Changing a nanobody's interface with a Thermoproteaceae DNA-binding protein

The starting design was a 113-residue nanobody that sat with its CDR2 across the strands of its target, a DNA-binding protein from Thermoproteaceae, and its framework against a target loop.

Target sequence: MTLRYIAEGRLVGGRCTRCGGAFFPYSPICIHCGGEARPEEVPRSGVVLSYSVVHVSNGRFKTPYTVAIAKFGDFQLPGYVKEGPVDIGDEVVWEVGELEGDRWYYFRRLR

Starting nanobody: DVQLVESGGGLVQPGGSLRLSCAASESIFSFNFMAWYRQGPGEQRELVAVIVDDGTKVYADSVKGRFTISRDNAKNMVYLLMSNLRPEDTAVYYCNRMAFGPWGQGTQVTVSS

Backbone model:
């Protein structure tokens, strides 16, 4: 379900019909209260909550690169940052595109 | 369906340590992210730690330096080593693979004197 949305260029989380809580990725059962959840589009822009800069890797990505946890509205999700650097509190957008040959999502710092 | 079973929780004093385990019913090797979440009393579930398929780890700021996520793909296990625990770490802890499957029942961690 989540992979199908990403293939369509979408990030989709869940919004609970019982408690109103949000979560990522989508599941028909709310992770907060067990109620029924509906799919909800993740807002395009968000803020960085945390990050790691990788200086030494297995050679798959050019180093250094950044992985961040960011909050988009009520949704938290991890992602690679395509055009770093970032710091906590920076504004980012998510995009779906080619990430090392795979169609996947990543974050980009707003200019 | 992949099933995830969390274990290793318990009652611990402030400053203590616990290692949480997450057993998957099938291979987790190909998943981009595995994560630990937690839900405190009356709170929404929040992301705590993420491990990427290349071994990269990212932590929520509140647990940096105290928690370590790891994975053992041969055993289909994800771990969360928690040290220097504080009362605010009291929560039910859940693991999840970001792209698939339902949530497990979680494992309760209680930090109290």
């Amino acid at each position: 379900m989540t992979l199908r949305y990403i293939a369509e260029g979408r990030l989709v989380g869940g919004r609970c019909t019982r408690c109103g809580g949000a979560f990522f990725p989508y599941s028909p059962i709310c992770i907060h209260c067990g109620g029924e959840a509906r799919p909800e589009e993740v807002p395009r822009s968000g803020v960085v909550l945390s990050y790691s800069v990788v200086h030494v890797s297995n050679g798959r990505f050019k180093t250094p690169y950044t992985v961040a946890i960011a909050k988009f509205g009520d949704f938290q999700l991890p992602g690679y940052v395509k055009e770093g650097p970032v710091d906590i509190g920076d504004e980012v957008v998510w995009e779906v595109g080619e990430l090392e040959g795979d169609r996947w999502y990543y974050f980009r710092r707003l200019r | 369906d992949v099933q995830l079973v969390e274990s290793g929780g318990g009652l611990v004093q402030p400053g203590g340590s616990l290692r949480l385990s997450c057993a998957a019913s099938e291979s987790i090797f190909s998943f981009n992210f595995m994560a630990w979440y937690r839900q405190g009393p009356g709170e929404q579930r929040e992301l705590v730690a993420v491990i990427v398929d290349d071994g990269t780890k990212v932590y929520a700021d509140s647990v940096k330096g105290r928690f370590t996520i790891s994975r053992d793909n041969a055993k289909n296990m994800v771990y969360l080593l928690m040290s220097n625990l504080r009362p605010e770490d009291t929560a039910v802890y859940y693991c999840n693979r970001m792209a698939f499957g339902p949530w497990g029942q979680g494992t309760q961690v209680t930090v109290s004197s």

Numbering runs sequentially along each chain and follows no antibody scheme. The binder's Val50, Val52, Thr56 and Val58 covered a largely hydrophobic surface around target Val67, Ile69 and Pro78. Binder Phe33 in CDR1 and Met98 in CDR3 also met Pro78, while framework residues Gln39, Gln44, Arg45 and Trp103 held the target loop at Ile31 and His32.

All structures and binding outcomes here were computed by a predictive model, and none was measured. Each design was made from the parent sequence, meaning the best so far, and compared with it.

The first design combined T56I and V58I. Binder Thr56 had rested on target Val54 and Val67, and binder Val58 on target Ser50, Tyr51, Val67 and Ile69. I'd call the pair a predicted loser for binding. The model could not place the variant reliably, and the parent sequence stayed. Isoleucine may have been too bulky at either site.

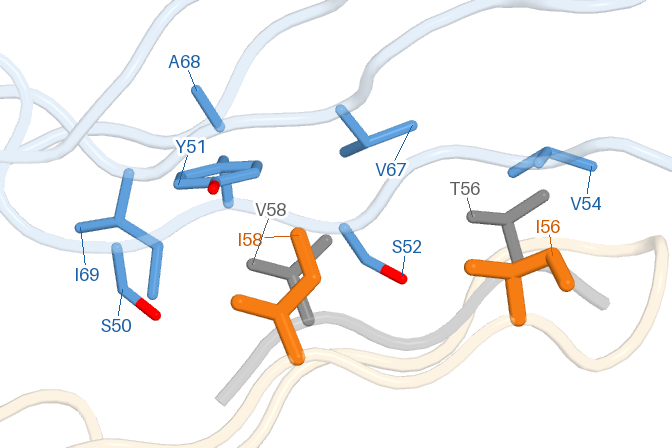
V58I and T56I are shown near target Tyr51, Val54, Val67 and Ile69, with old side chains gray, new ones orange and target residues blue. Only one of the repeated predictions is pictured each time, with dashes for its possible hydrogen bonds; the text goes by what most predictions agree on, which may be fewer bonds.

V58M alone replaced the valine lying against target Tyr51, Val67 and Ile69. The model suggested that it hindered recognition of the target, and it was dropped. No dependable pose emerged. Valine is compact and favors an extended backbone, so long, flexible methionine may have fitted less well against the target's strands.

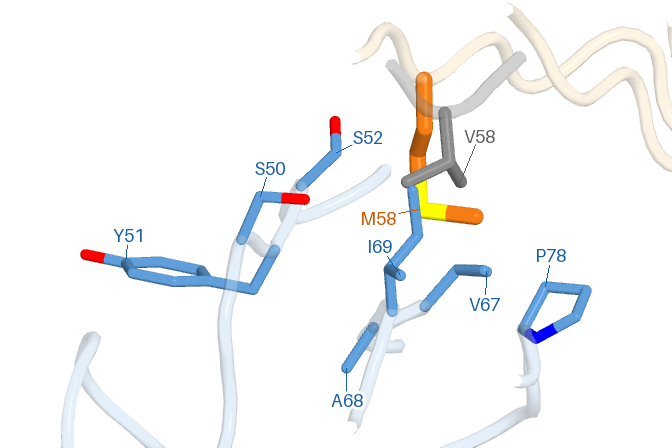
V58M is shown among target Ser50, Tyr51, Val67 and Ile69.

T56K changed the threonine that touched target Val54 and Val67. All told, this variant was predicted to bind more weakly and was set aside. Its placement was uncertain, but a long, charged side chain would plausibly be a poor partner for those valines.

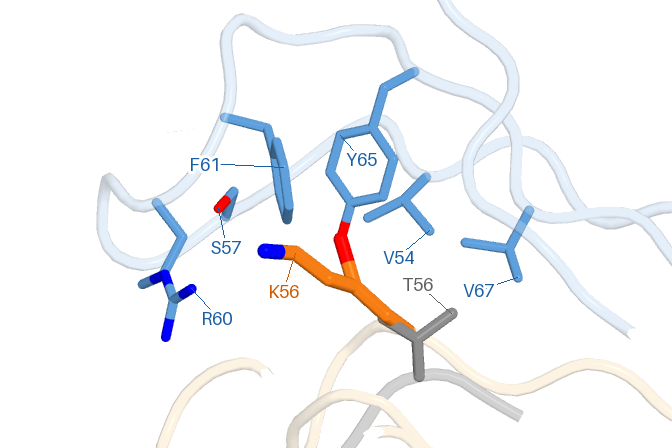
T56K is shown near target Val54, Arg60, Tyr65 and Val67.

The next design paired D54S with Y59A. Binder Asp54 had hydrogen-bonded to target Tyr65, and binder Tyr59 had bonded through its backbone to target Ser50. With both changes, the modelled binder appeared to bind about as tightly, so the parent sequence stayed. Ser54 only grazed target Asn58, Tyr65 and Tyr80, while Ala59 kept the backbone bond. Neither original side chain seemed essential, although opposing effects could have cancelled.

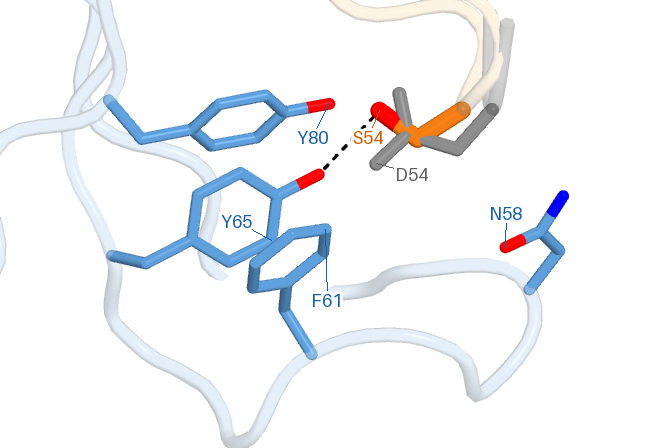
D54S is shown with target Asn58, Phe61, Tyr65 and Tyr80.

V58E put glutamate where valine had met target Tyr51, Val67 and Ile69. I'd call it a heavy loser for predicted binding, and it was discarded. The model found no convincing arrangement. Burying a carboxylate on a hydrophobic surface strips away its water with little compensation, which likely made this costlier than methionine.

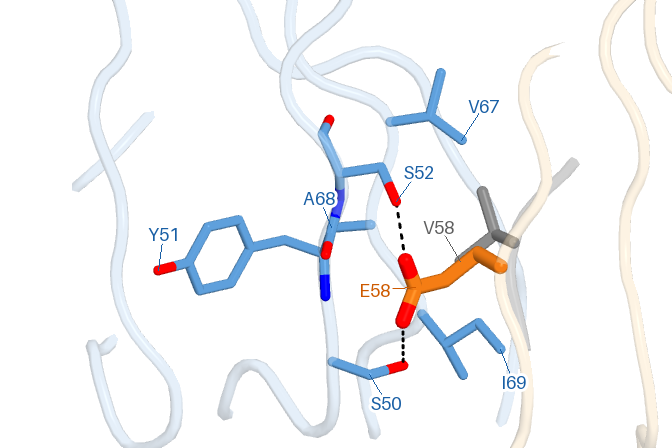
V58E is shown beside target Ser50, Tyr51, Val67 and Ile69.

D54G and T56I together altered the aspartate bonded to target Tyr65 and the threonine on target Val54 and Val67. The model suggested that the pair hindered recognition, and the parent sequence stood. There was no reliable pose to inspect. T56I had now appeared in two weaker designs, which cast suspicion on it without isolating it.

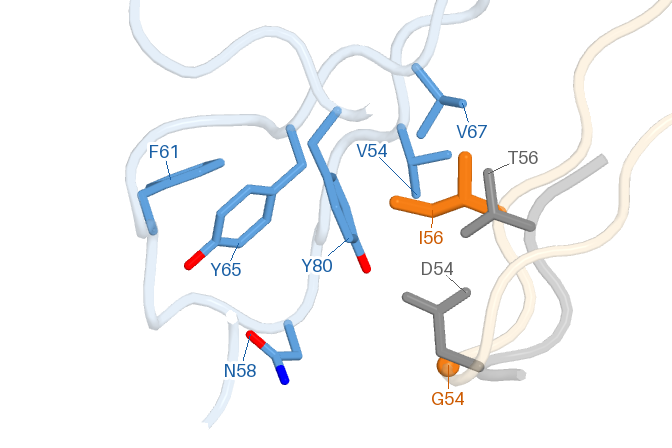
T56I and D54G are shown with target Val54, Tyr65, Val67 and Tyr80.

T56L exchanged the same threonine, beside target Val54 and Val67, for leucine. Overall, the variant was expected to bind more weakly and was not kept. Its contacts could not be assigned with confidence. Since both charged and hydrophobic replacements had lost ground, threonine's small size or its hydroxyl probably mattered.

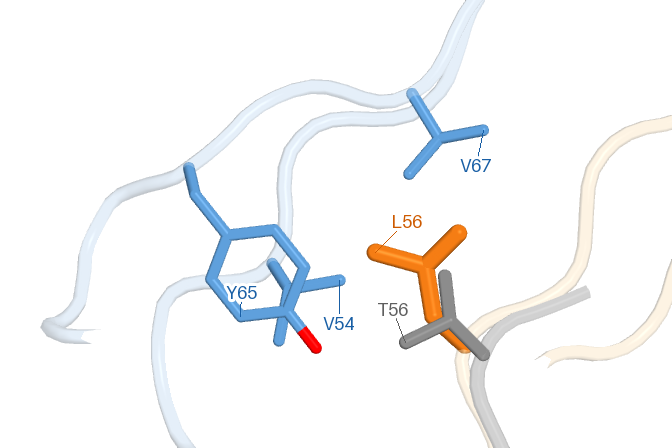
T56L is shown next to target Val54, Tyr65 and Val67.

Another design joined F33M to V58W. Binder Phe33 had lain against target Pro78 and Gly79, and binder Val58 against the patch around target Val67. With these changes, the binder appeared in the model to bind far less tightly, and both were dropped. No trustworthy pose was found. Tryptophan could well have overfilled the valine's space, though losing the ring at position 33 may have contributed.

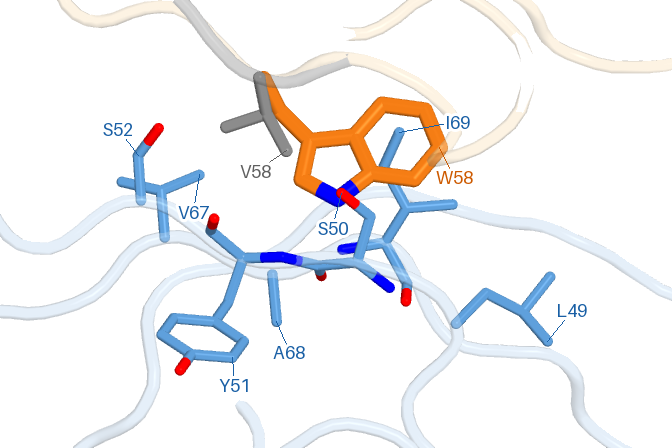
V58W is shown laid onto the earlier design's pose, near target Tyr51, Val67 and Ile69.

F33H and V58L revisited those positions, which faced target Pro78 and Val67 respectively. I'd call this pair a predicted loser by a wide margin, so the parent sequence remained. The binder's position was again unresolved. Histidine is more polar than phenylalanine, and leucine is longer than valine and branches differently; either could have spoiled the fit.

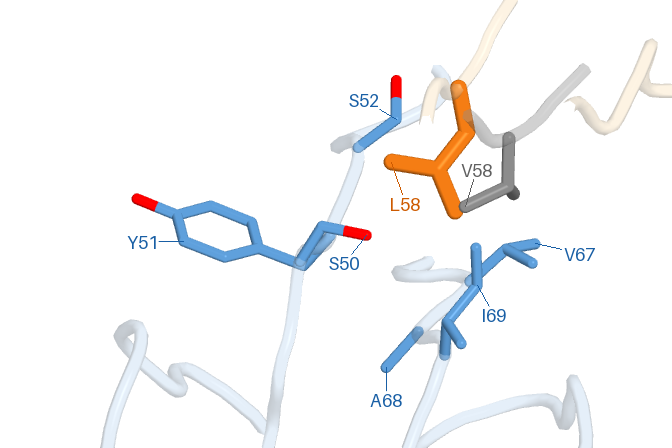
V58L is shown among target Ser50, Tyr51, Val67 and Ile69.

F33W came next, together with A99F. Binder Phe33 had touched target Pro78 and Gly79, while Ala99 in CDR3 had scarcely reached target Thr2, Leu3 and Pro25. The model suggested that the pair enhanced recognition, and this design became the parent sequence. Trp33 kept the old contacts and added target Tyr80, and Phe99 lay against target Thr2, Phe24, Trp104 and Tyr105. Binder Phe31 also met target Trp104, though binder Val50 left target Ile69. The larger rings probably covered aromatic surface that had gone unused, but their contributions could not be separated.

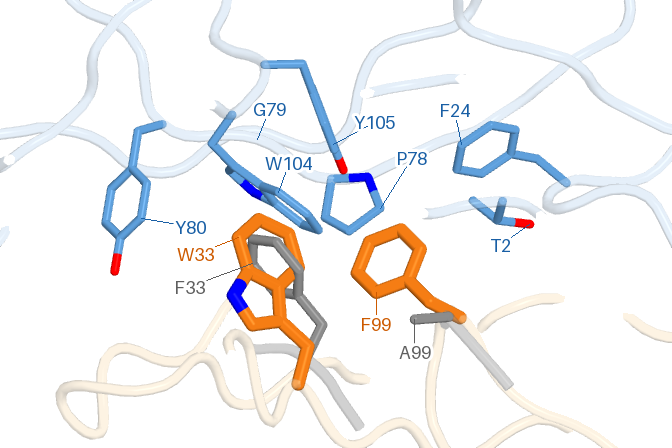
F33W and A99F are shown with target Phe24, Pro78, Tyr80, Trp104 and Tyr105.

W33I then replaced the tryptophan spanning target Pro78, Gly79 and Tyr80. All told, the variant was computed to bind more weakly, so Trp33 stayed. Ile33 only brushed target Pro78. Binder Leu47 gained contact with target Gln76, and binder Val50 regained target Ile69, but these apparently could not make up for the reach of a broad ring.

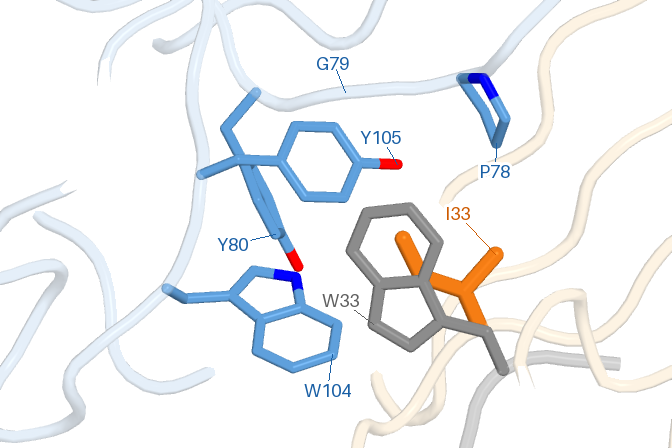
W33I is shown near target Pro78, Gly79, Tyr80 and Trp104.

K57T changed a CDR2 lysine whose backbone hydrogen-bonded to target Ser52. With K57T, the modelled binder appeared to bind more tightly, and the change entered the parent sequence. Thr57 made the same bond, so the contacts did not explain the gain. Threonine's preference for extended backbones may have steadied this stretch.

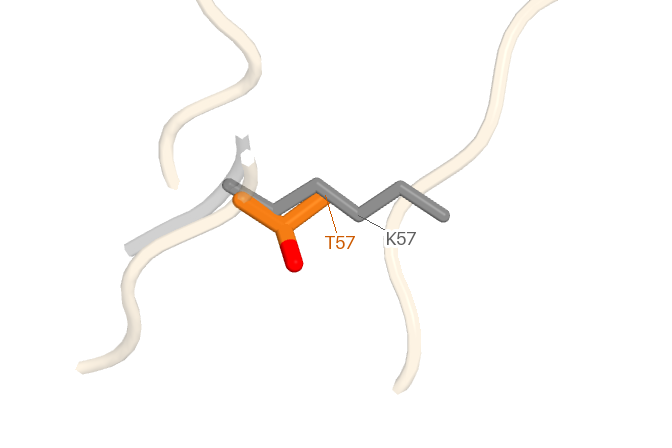
K57T is shown with no target residue close enough to be drawn.

N32D and V52M followed. Binder Asn32 had made no consistent target contact, and binder Val52 by now only skimmed target Val67 and Tyr80. I'd call the pair a predicted winner for binding, and both were carried forward. Met52 settled against target Val67, Gly79 and Tyr80, Asp32 still had no steady partner, and binder Thr56 lost contact with target Val54. Methionine's longer reach was the likelier explanation, although neither change was tested alone.

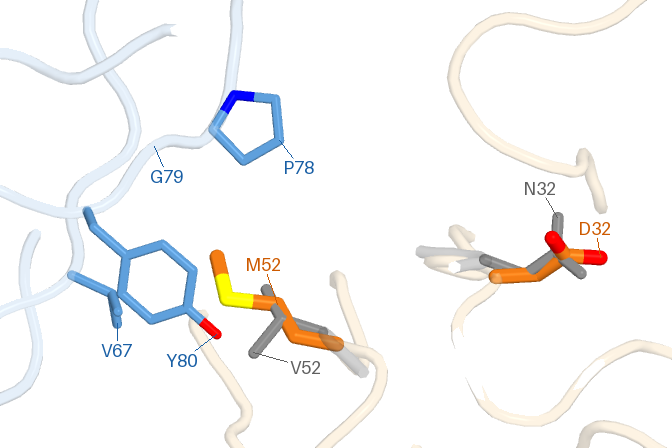
V52M and N32D are shown with target Val67, Pro78, Gly79 and Tyr80.

The next design combined T57K with M98L. Binder Thr57 had bonded through its backbone to target Ser52, and binder Met98 had rested on target Pro78. The model suggested that the pair left recognition about the same, and neither was adopted. Lys57 merely grazed target Ser52 and Val67, while Leu98 kept the Pro78 contact. Leucine or the altered surroundings might have offset the return to lysine, but the contacts did not settle this.

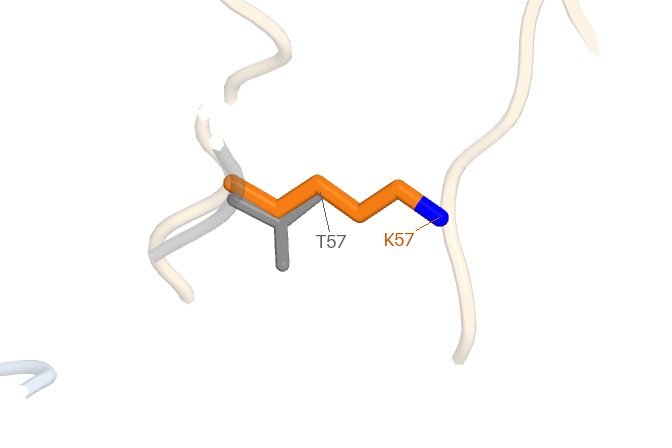
T57K is shown without target residues, none being near enough to draw.

D54G, this time alone, removed the side chain bonded to target Tyr65. On balance, the variant was predicted to bind more strongly and became the parent sequence. Gly54 hardly touched target Asn58, but neighboring binder Asp53 now leaned on target Tyr80 and hydrogen-bonded to it through both backbone and side chain. Binder Thr57 lost its bond to target Ser52. Glycine's backbone freedom probably let the loop bring Asp53 into place. The result also pointed to T56I as the liability in the earlier pairing, though the parent sequence had since changed.

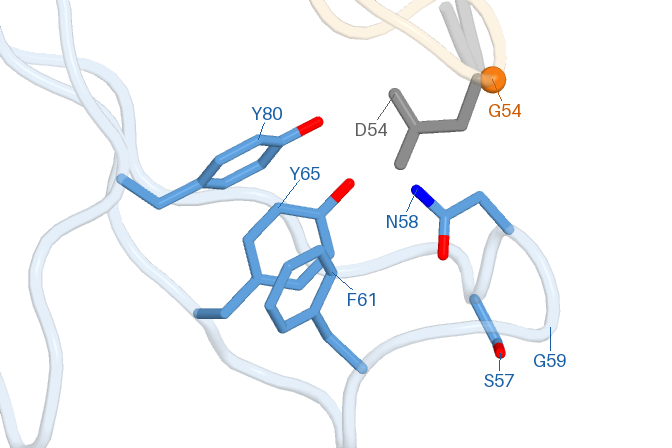
D54G is shown near target Asn58, Phe61, Tyr65 and Tyr80.

W33I was then paired with V58H. At this stage, binder Trp33 touched target Pro78, Tyr80, Trp104 and Tyr105, and binder Val58 touched target Tyr51, Val67, Ala68 and Ile69. With both changes, the binder appeared in the prediction to bind much less tightly, and the parent sequence stayed. The model gave no reliable placement. W33I had already cost predicted binding alone, and a larger, polar histidine likely added to the damage.

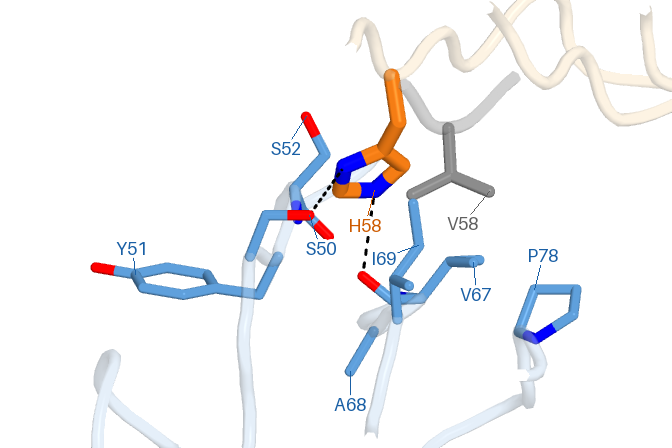
V58H is shown among target Tyr51, Val67, Ala68 and Ile69.

Y59L and F100R changed the tyrosine whose backbone bonded to target Ser50 and the CDR3 phenylalanine resting on target Leu3. I'd call the pair a winner for predicted binding, and both were kept. Leu59 and Arg100 preserved those contacts. Binder Phe99 gained target Ile6, while binder Lys64 lost its bond to target Ser50. CDR3 may have settled better against the target's helix, but the contacts offered no clear way to credit either change.

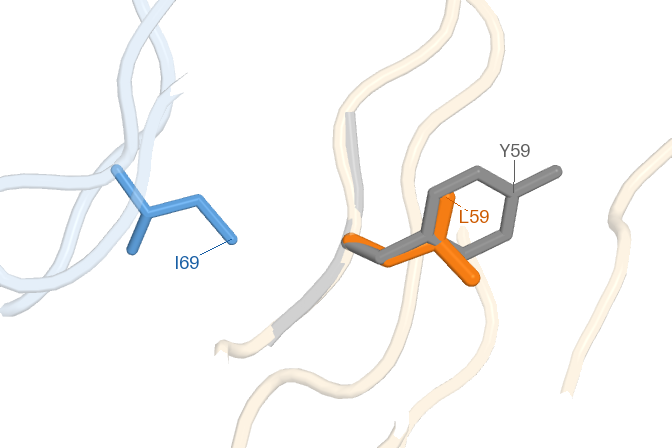
Y59L is shown with target Ile69.

That design was the best overall. It carried N32D, F33W, V52M, D54G, K57T, Y59L, A99F and F100R, had a confidently modelled interface, and was predicted to bind far better than the starting nanobody.

Final nanobody: DVQLVESGGGLVQPGGSLRLSCAASESIFSFDWMAWYRQGPGEQRELVAVIMDGGTTVLADSVKGRFTISRDNAKNMVYLLMSNLRPEDTAVYYCNRMFRGPWGQGTQVTVSS

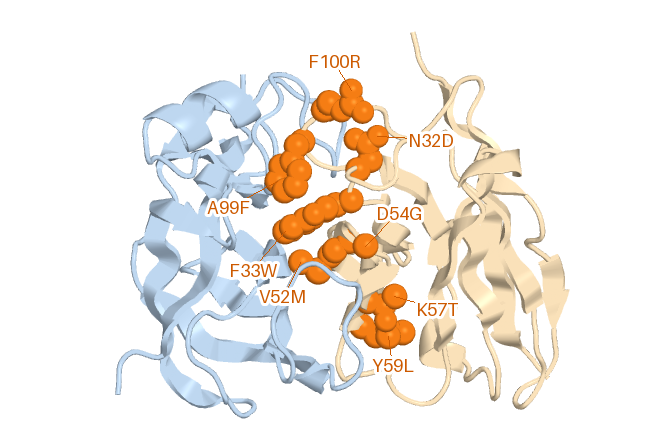
The whole final complex is shown with the target pale blue, the binder pale orange and the side chains that differ from the start as orange spheres.

Against this target, the predictions favored large hydrophobic side chains where there was surface left to reach. Binder Trp33 covered target Pro78, Tyr80, Trp104 and Tyr105, and binder Phe99 spanned target Leu3, Ile6, Phe24, Pro25, Trp104 and Tyr105. Binder Met52 extended to target Val67, Gly79 and Tyr80. Each arrived with a companion change, so its individual share remained uncertain.

Where CDR2 already lay close to the target's strands, the predictions favored small, branched side chains: Val58 against target Tyr51, Val67, Ala68 and Ile69, and Thr56 against target Tyr65 and Val67. They also preferred threonine at binder position 57 and glycine at 54, beside an Asp53 that ended up bonded to target Tyr80 and in a salt bridge with target Arg60. Binder position 59 held target Ser50 through its backbone and accepted varied side chains. The framework's grip on target Ile31 and His32 remained in the final design and was never varied.

The changes to avoid, by these predictions, were a longer side chain at binder position 56, a smaller aliphatic residue in place of Trp33, and added bulk or especially a negative charge at position 58.